# Editing a nanobody against a Nitrospirillum polyketide cyclase

The target is a polyketide cyclase/dehydrase/lipid transport protein from Nitrospirillum.

Target sequence: MEWVHIALGAIGSAAVATAKVVEQQQKPCTVTRSTIMIPNDKERVWALLNDYPNQGDWRHFAMVKPTTAADGQTIWRLDTGVRTQGFFRVRRREAFTVASCKRYRLVHRMLAPVQGERSFILDEQQGHGRIVRLTLTWTGALYHRKRLILESDRLIRDLTSHFHRAR

Starting nanobody sequence: QVQLVESGGGLVQAGGSLRLSCAASGFTVSIRLMHWYRQAPGKEREWVAAITSGGGITHYADSVKGRFTISRDNAKNTVYLQMNSLKPEDTAVYYCNVYYRYPGRRGEYYWGQGTQVTVSA

Predicted starting complex, target first:
Amino acid sequence: MEWVHIALGAIGSAAVATAKVVEQQQKPCTVTRSTIMIPNDKERVWALLNDYPNQGDWRHFAMVKPTTAADGQTIWRLDTGVRTQGFFRVRRREAFTVASCKRYRLVHRMLAPVQGERSFILDEQQGHGRIVRLTLTWTGALYHRKRLILESDRLIRDLTSHFHRAR
Amino acid sequence: QVQLVESGGGLVQAGGSLRLSCAASGFTVSIRLMHWYRQAPGKEREWVAAITSGGGITHYADSVKGRFTISRDNAKNTVYLQMNSLKPEDTAVYYCNVYYRYPGRRGEYYWGQGTQVTVSA
Repeated sequence: MEWVHIALGAIGSAAVATAKVVEQQQKPCTVTRSTIMIPNDKERVWALLNDYPNQGDWRHFAMVKPTTAADGQTIWRLDTGVRTQGFFRVRRREAFTVASCKRYRLVHRMLAPVQGERSFILDEQQGHGRIVRLTLTWTGALYHRKRLILESDRLIRDLTSHFHRAR
Repeated sequence: QVQLVESGGGLVQAGGSLRLSCAASGFTVSIRLMHWYRQAPGKEREWVAAITSGGGITHYADSVKGRFTISRDNAKNTVYLQMNSLKPEDTAVYYCNVYYRYPGRRGEYYWGQGTQVTVSA
């Protein structure tokens, strides 16, 4: 009897704990990364961010292909293709639509690898000389937190490396 | 192989105009983000303007906005920089530039030889 009550109690507690874990995993998670640049780089970087057909070059995707959504919006699809990493085969894909583009404020509706919202904001900072800050923000479900961090770090690193090389 | 050849530079008085050309080969300008840069003597190279792929959206450095216009002619595979209301501060060598990545290789910036623009007071 006590074993049955303990077992039923443990099953009920596990079901409640599982439901709470599932609820927590669906909560929004936001990852933010930033980098700084000189004022002349602001418009140049803005031009780069808005040139979707060529983003694969500096973001290290082999293919960038536009497709059309059911509502007529362009879906930008980026794909590394299958690559060998050690003895494993890996493939990275990204897909998004442009949800909003206002001067120095860009919002993507992300479809892959993590659904949600990704934004880029360029703003001018007061301080020790004039500087410009680019802020990348990506919000998705909490259960994707590690992927959000990995992809956000990769993107800001590739962008920063790219615009410094032209100097 | 990617090549860029600038032309159209010269000597002009302040307030005058010049039109620079950048003839491209080895790639199609209409599918690339194309840039103009300039470098004055003793100064670092400075970004001036860009034109995006496809729709031809244009971007300008603050120092030239309203005076310079970037454009392209897809049939001639050529990018232009129309420079109006020129100032002595615009004196520089002007370079056309593209970032290009051959399949399976690291992307690089490719530059033309430059064309001299000299603006006298």

All structures here are computer models, and every effect on binding is predicted from them rather than measured.

1. The first variant changes the nanobody's Leu33 to Phe and His35 to Gln, both in CDR1, and the modelled interface deteriorates sharply. In the starting design, Leu33 rests against target Ala47, Leu48 and Asp51, while His35 only grazes target Arg44. The variant cannot be placed reliably on the target. An aromatic ring may be too bulky for the space leucine fills, but either edit could be responsible. The starting sequence remains the working design.

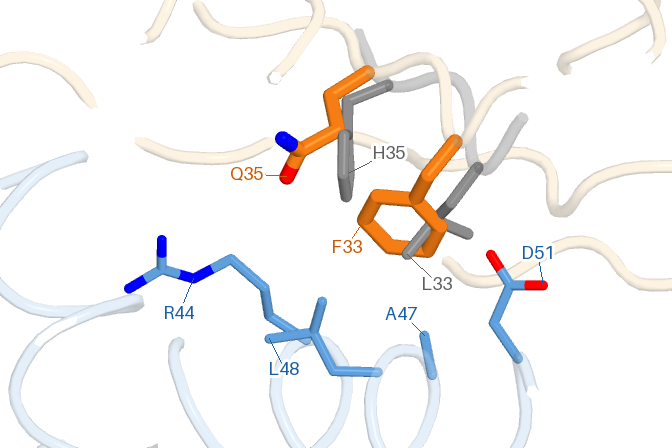
Leu33 to Phe and His35 to Gln near target Arg44, Ala47, Leu48 and Asp51, with old side chains in gray, new ones in orange and target residues in blue. In every panel, a dashed line is a polar contact in that particular model; the text goes by what most predictions agree on, which may be fewer bonds.

2. Gly55 to Thr in CDR2, together with Tyr99 to Phe in CDR3, gives a predicted gain. Position 55 has no lasting contact with the target before or after. Without its hydroxyl, the ring at 99 loses its hydrogen bond and packing with target Arg165 but stays against target Asp57 and His162. Elsewhere, binder His59 leaves target Trp46, and binder Arg101 gains a salt bridge with target Asp57. That charge pair may outweigh the losses, although neither edit can be credited alone. Both enter the working design.

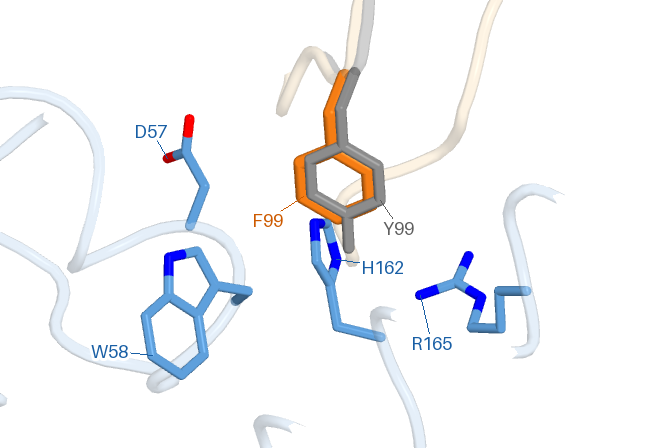
Tyr99 to Phe, with target Asp57, Trp58, His162 and Arg165.

3. Changing Ser53 to Tyr in CDR2 is expected to enhance affinity. Serine hydrogen bonds to target Asp51 through both its backbone and its side chain. Tyrosine gives up these bonds to lie against target Asp51 and Pro53, and binder Tyr109 gains a hydrogen bond to the backbone of target His162. Aromatic rings often pair well with proline, and this broader contact is probably worth more than polar bonds that compete with water. Tyr53 is carried forward.

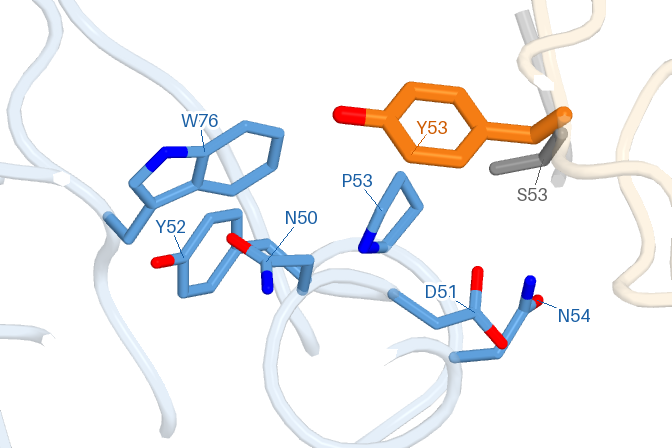
Ser53 to Tyr, with target Asn50 through Asn54 and Trp76.

4. With Arg32 to Val in CDR1, the variant scores far below the working design. Arg32 hydrogen bonds to target Asn54 and forms a salt bridge with target Asp57. Valine is short and uncharged, so its side chain can supply neither interaction, and no dependable binding arrangement emerges. This single edit suggests that the arginine anchors CDR1, and Arg32 stays.

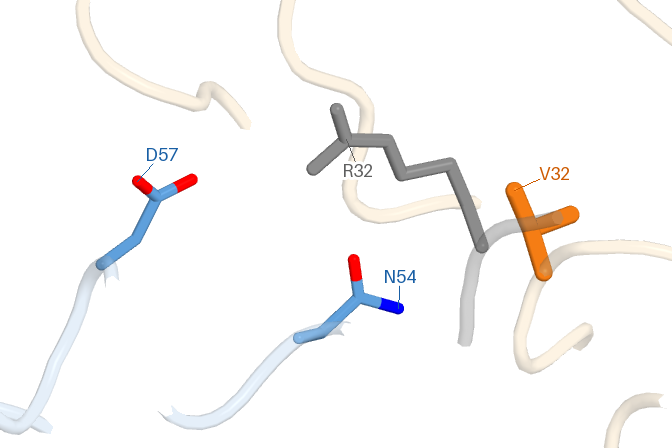
Arg32 to Val, with target Asn54 and Asp57.

5. Tyr53 to Leu is paired with Glu108 to Val in CDR3, and the modelled interaction gets much weaker. The edits remove the ring that covers target Asp51 and Pro53 and the carboxylate that can pair with target Arg165. The variant's position on the target is uncertain, so its new contacts cannot be read. Either loss could matter, and neither edit is kept.

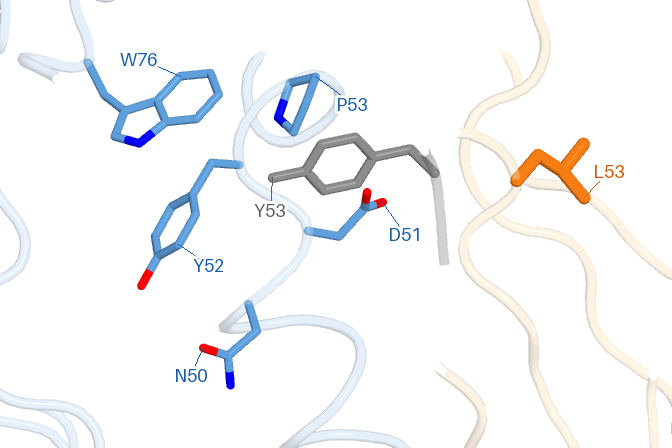
Tyr53 to Leu, with the variant superimposed on the earlier design's pose beside target Asp51, Pro53 and Trp76.

6. Two CDR3 edits, Phe99 to Leu and Arg101 to Trp, bring a large predicted loss. In the working design, Phe99 sits against target Asp57, Trp58 and His162. Arg101 lies along target Asp57, pairs with its charge and hydrogen bonds to the backbone of target Phe61. The variant has no trustworthy bound model. Leucine lacks a flat aromatic face and tryptophan lacks a positive charge, so both are plausible causes. The working design is unchanged.

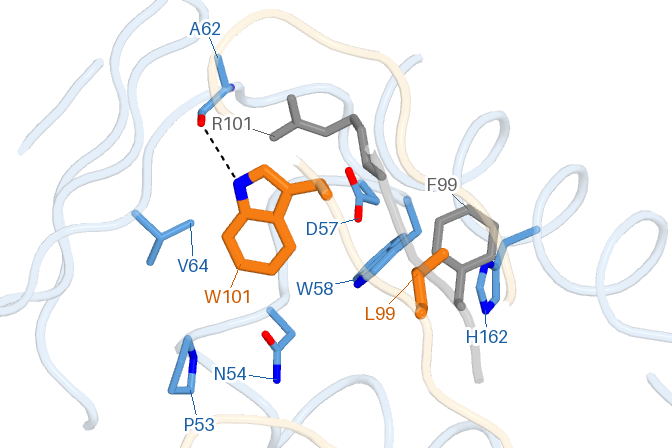
Phe99 to Leu and Arg101 to Trp, with target residues including Asp57, Trp58, Ala62 and His162.

7. Arg32 to Leu is expected to reduce affinity greatly. Leucine is longer than the valine of variant 4, but it is equally unable to hydrogen bond to target Asn54 or pair with target Asp57, and again the nanobody finds no convincing placement. The two results suggest that hydrophobic bulk cannot replace a long, charged hydrogen bond donor here. Arg32 is retained.

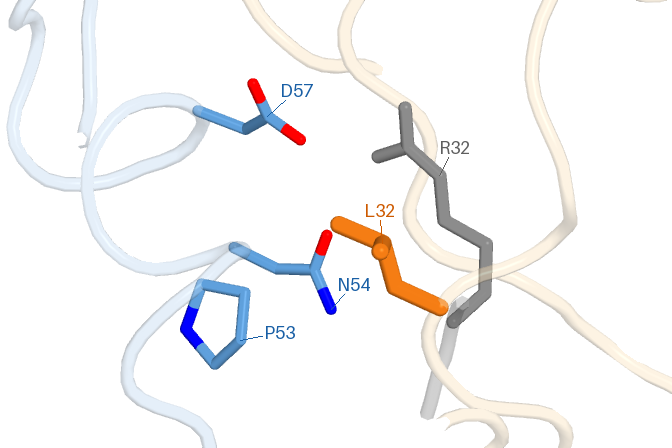
Arg32 to Leu, with the variant superimposed on the earlier design's pose beside target Pro53, Asn54 and Asp57.

8. When Leu33 to Gly is combined with Arg101 to Gly, the modelled interface deteriorates severely. One edit removes the side chain that covers target Ala47, Leu48 and Asp51, and the other removes the one that engages target Asp57 and Phe61. How this variant would sit on the target is unresolved. Glycine may also loosen both loops, but the cost cannot be divided between the edits. Both are discarded.

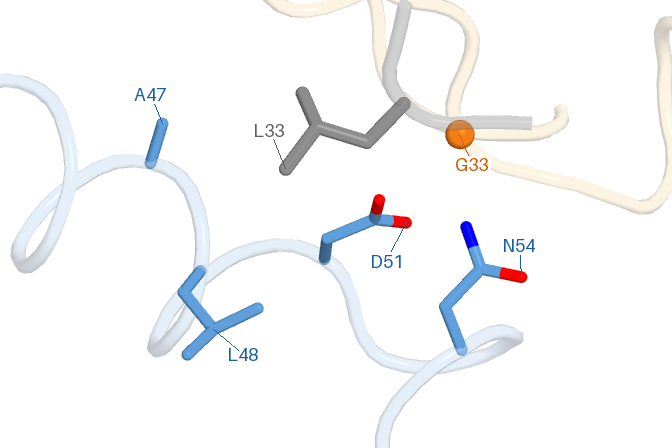
Leu33 to Gly, with target Ala47, Leu48, Asp51 and Asn54.

9. On its own, Tyr53 to Ala scores far below the working design. Where the tyrosine ring lies across target Asp51 and Pro53, alanine's methyl group only brushes those residues and target Asn54. Alanine offers neither the surface of tyrosine nor the hydroxyl of the original serine, which probably explains the size of the loss. Tyr53 stays.

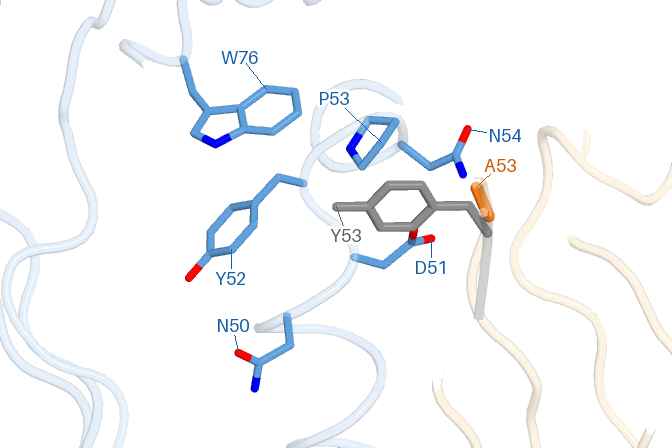
Tyr53 to Ala, with target residues including Asp51, Pro53 and Asn54.

10. Tyr53 to Ala returns alongside Arg106 to Pro in CDR3, and the result is a predicted loss, though a milder one than in variant 9. Ala53 now rests on target Pro53 alone, while binder Phe99 and Arg101 lose their packing against target Trp58 and Asp57, respectively. Pro106 makes no lasting contact, but it removes a positive charge close to target Arg165. Since only this edit separates the two variants, relief of that repulsion may soften the loss. The pair is not adopted.

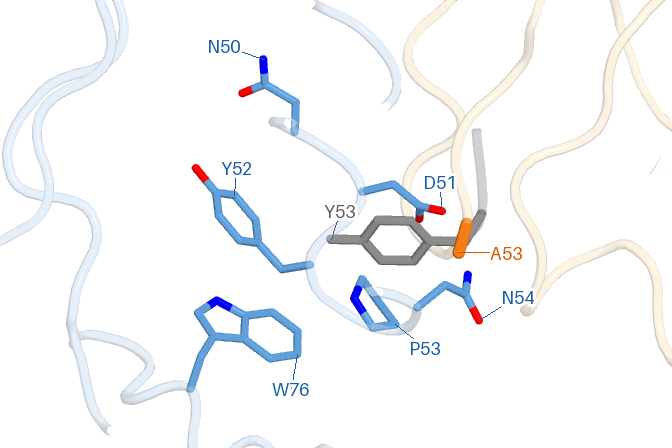
Tyr53 to Ala, with target Asn50 through Asn54 and Trp76.

11. Tyr53 to Ser and Phe99 to Tyr restore two starting residues, and the modelled interaction gets weaker. Ser53 recovers a hydrogen bond to target Asp51 but leaves target Pro53 uncovered. Tyr99 still meets target Asp57 and His162 but no longer Trp58. The result is consistent with ring packing mattering more than these hydroxyls, although it does not separate the two positions. The working design keeps Tyr53 and Phe99.

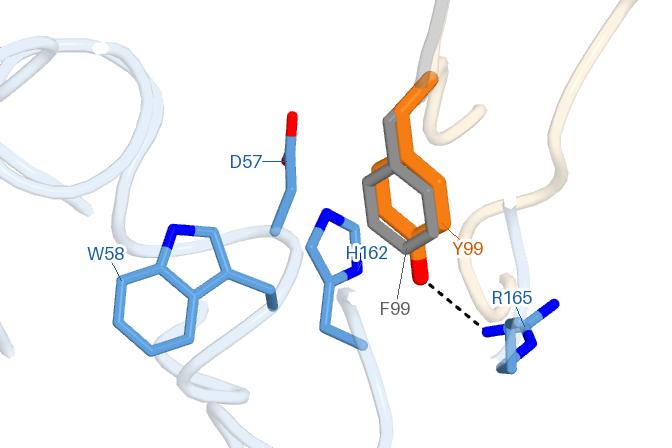
Phe99 to Tyr, with target Asp57, Trp58, His162 and Arg165.

12. After Tyr109 to Ser in CDR3, predicted affinity is essentially unchanged. Tyr109 hydrogen bonds to the side chain and backbone of target His162 and lies against target His162, Arg165 and Ala166, whereas serine only skims Ala166. Binder Gly107 also loses its backbone hydrogen bond to target Arg165. However, binder Arg101 gains packing against target Ala62 and a hydrogen bond to its backbone, which may compensate. A residue with extensive contacts can therefore be replaceable. With no gain on offer, Tyr109 is retained.

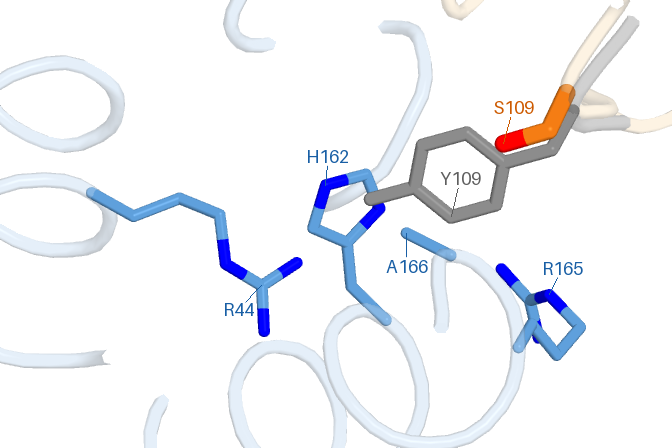
Tyr109 to Ser, with target Arg44, His162, Arg165 and Ala166.

13. Combining Tyr53 to Ser with Ile57 to Leu, both in CDR2, produces a large predicted loss. Serine regains its backbone and side chain hydrogen bonds to target Asp51, at the price of the ring's packing on target Asp51 and Pro53. Binder position 57 has no persistent target contact with either side chain. The drop exceeds what simply reversing variant 3 would suggest, so Leu57 may add a cost that the contacts do not explain. Neither edit is kept.

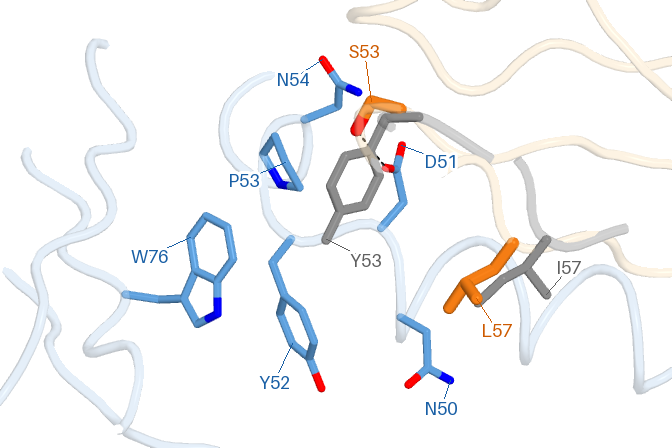
Tyr53 to Ser and Ile57 to Leu, with target residues including Asp51, Pro53 and Trp76.

14. A variant carrying Ile31 to Leu in CDR1 and Phe99 to Tyr scores below the working design. Position 31 keeps its backbone hydrogen bond to target Asn54. Tyr99 preserves the ring's packing and adds a hydrogen bond to target Arg165. The framework contacts shift, however: binder Tyr37 and Trp47 gain packing on target Arg44 and Asp41, respectively, Trp47 loses its backbone hydrogen bond to target Asn40, and binder Asp62 approaches the like charge of target Glu124. The last two changes may contribute, since contacts at the edited positions do not explain the loss. Both edits are dropped.

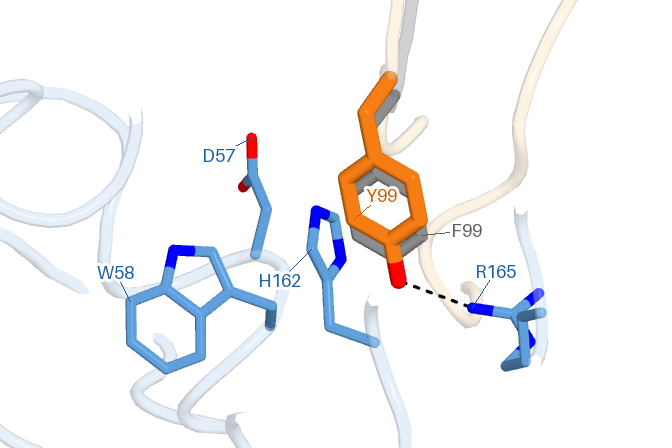
Phe99 to Tyr, shown beside target Asp57, Trp58, His162 and Arg165.

15. Gly107 to Pro and Tyr109 to Gly, both in CDR3, are together expected to reduce affinity greatly. Proline has no backbone NH to donate, and position 107 trades its hydrogen bond to target Arg165 for contact with target Asp57. Gly109 has no lasting contact. Binder Phe99 exchanges target Trp58 for Ala166, and binder Arg101 loses its packing and salt bridge with target Asp57. Because variant 12 tolerates removal of the Tyr109 ring, a reshaped loop that displaces Arg101 is the likelier cause. The working design stands.

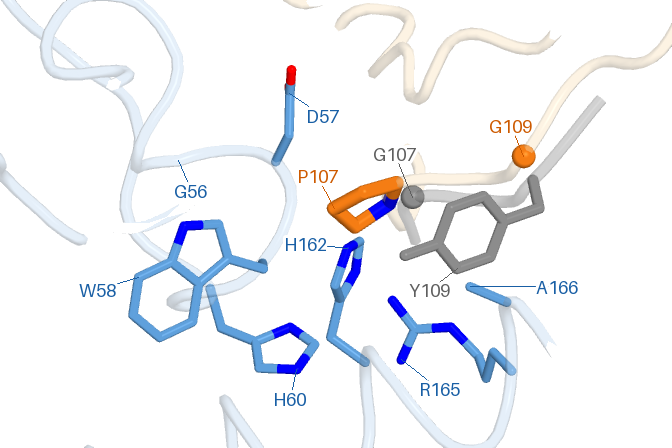
Gly107 to Pro and Tyr109 to Gly, with target residues including Asp57, Trp58, His162, Arg165 and Ala166.

16. With Ile31 to Lys and Arg106 to Pro, the modelled interface improves. Lys31 holds the same backbone hydrogen bond to target Asn54 as isoleucine. Pro106 makes no stable contact but removes the like charge beside target Arg165. Binder Arg101 gains a hydrogen bond to the backbone of target Gly56, while binder Tyr37 loses one to target Arg44. Reduced repulsion, perhaps with a stiffer CDR3, would agree with variants 9 and 10, but a contribution from Lys31 cannot be excluded. Both edits join the working design.

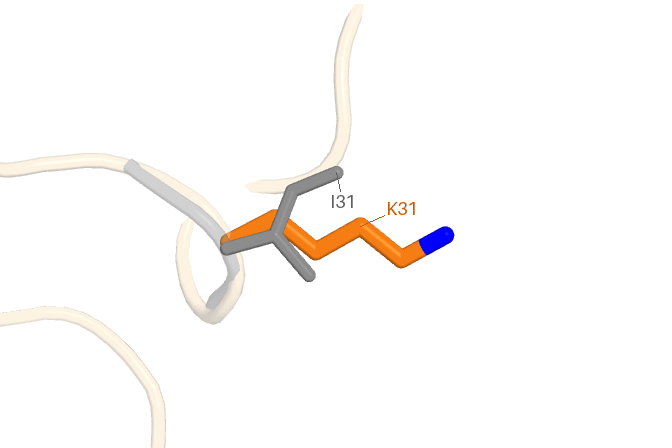
Ile31 to Lys, with no target residue near enough to be drawn.

17. The chemically conservative edits Leu33 to Ile and Arg101 to Lys make the modelled interaction much weaker. Ile33 reaches target Ala47 and Asp51 but not Leu48. Lys101 still lies against target Asp57, yet lacks the salt bridge and the hydrogen bonds to the backbone of target Gly56 and Phe61. Binder Arg32, Phe99 and Tyr109 lose contacts too. Isoleucine branches closer to the backbone, and lysine lacks arginine's broad array of donors, so exact shape probably matters at one or both positions. Neither edit is kept.

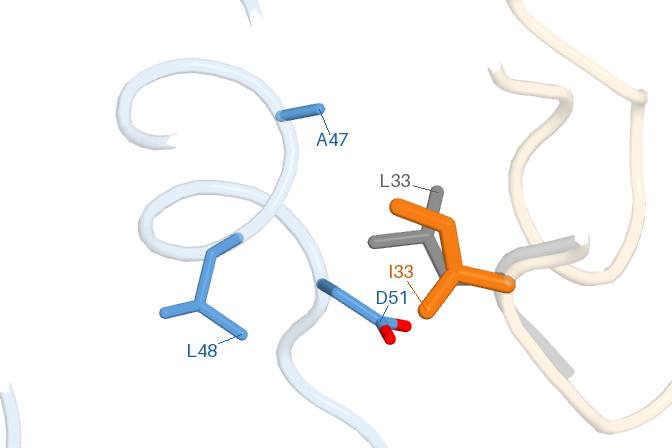
Leu33 to Ile, with target Ala47, Leu48 and Asp51.

The best design overall is variant 16, which carries Ile31 to Lys, Ser53 to Tyr, Gly55 to Thr, Tyr99 to Phe and Arg106 to Pro. It scores far above the starting nanobody, and its interface is predicted with confidence.

Final nanobody sequence: QVQLVESGGGLVQAGGSLRLSCAASGFTVSKRLMHWYRQAPGKEREWVAAITYGTGITHYADSVKGRFTISRDNAKNTVYLQMNSLKPEDTAVYYCNVFYRYPGRPGEYYWGQGTQVTVSA

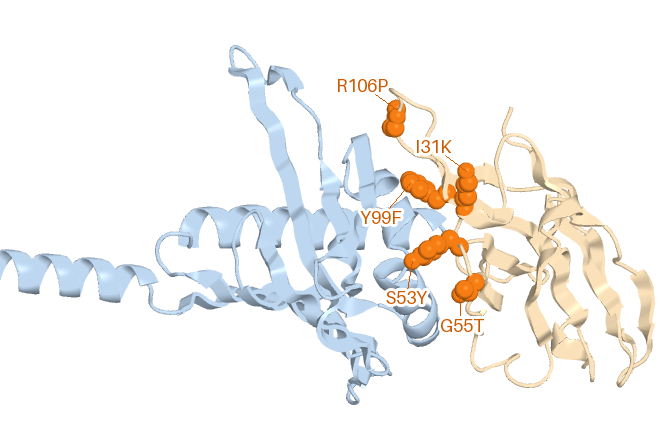
The whole final complex, with the target in pale blue, the binder in pale orange and side chains that differ from the start as orange spheres.

Against this target, the predictions favor arginines at binder positions 32 and 101, which pair with target Asp57 and donate hydrogen bonds around it. They also favor leucine at binder position 33 over target Ala47 and Leu48, tyrosine at 53 over target Asp51 and Pro53, and phenylalanine at 99 against target Asp57, Trp58 and His162. Single edits support Arg32 and Tyr53, whereas the evidence for Leu33, Phe99 and Arg101 comes from paired edits. Binder Glu44, Trp47 and His59 also contact the target but are untested, and position 109 tolerates serine.

The predictions prefer proline to arginine at binder position 106, probably because target Arg165 is near. They argue against aliphatic residues at 32, small side chains at 53, and CDR3 changes that pull Arg101 away from target Asp57. Even conservative replacements at binder positions 33 and 101 are disfavored when made together.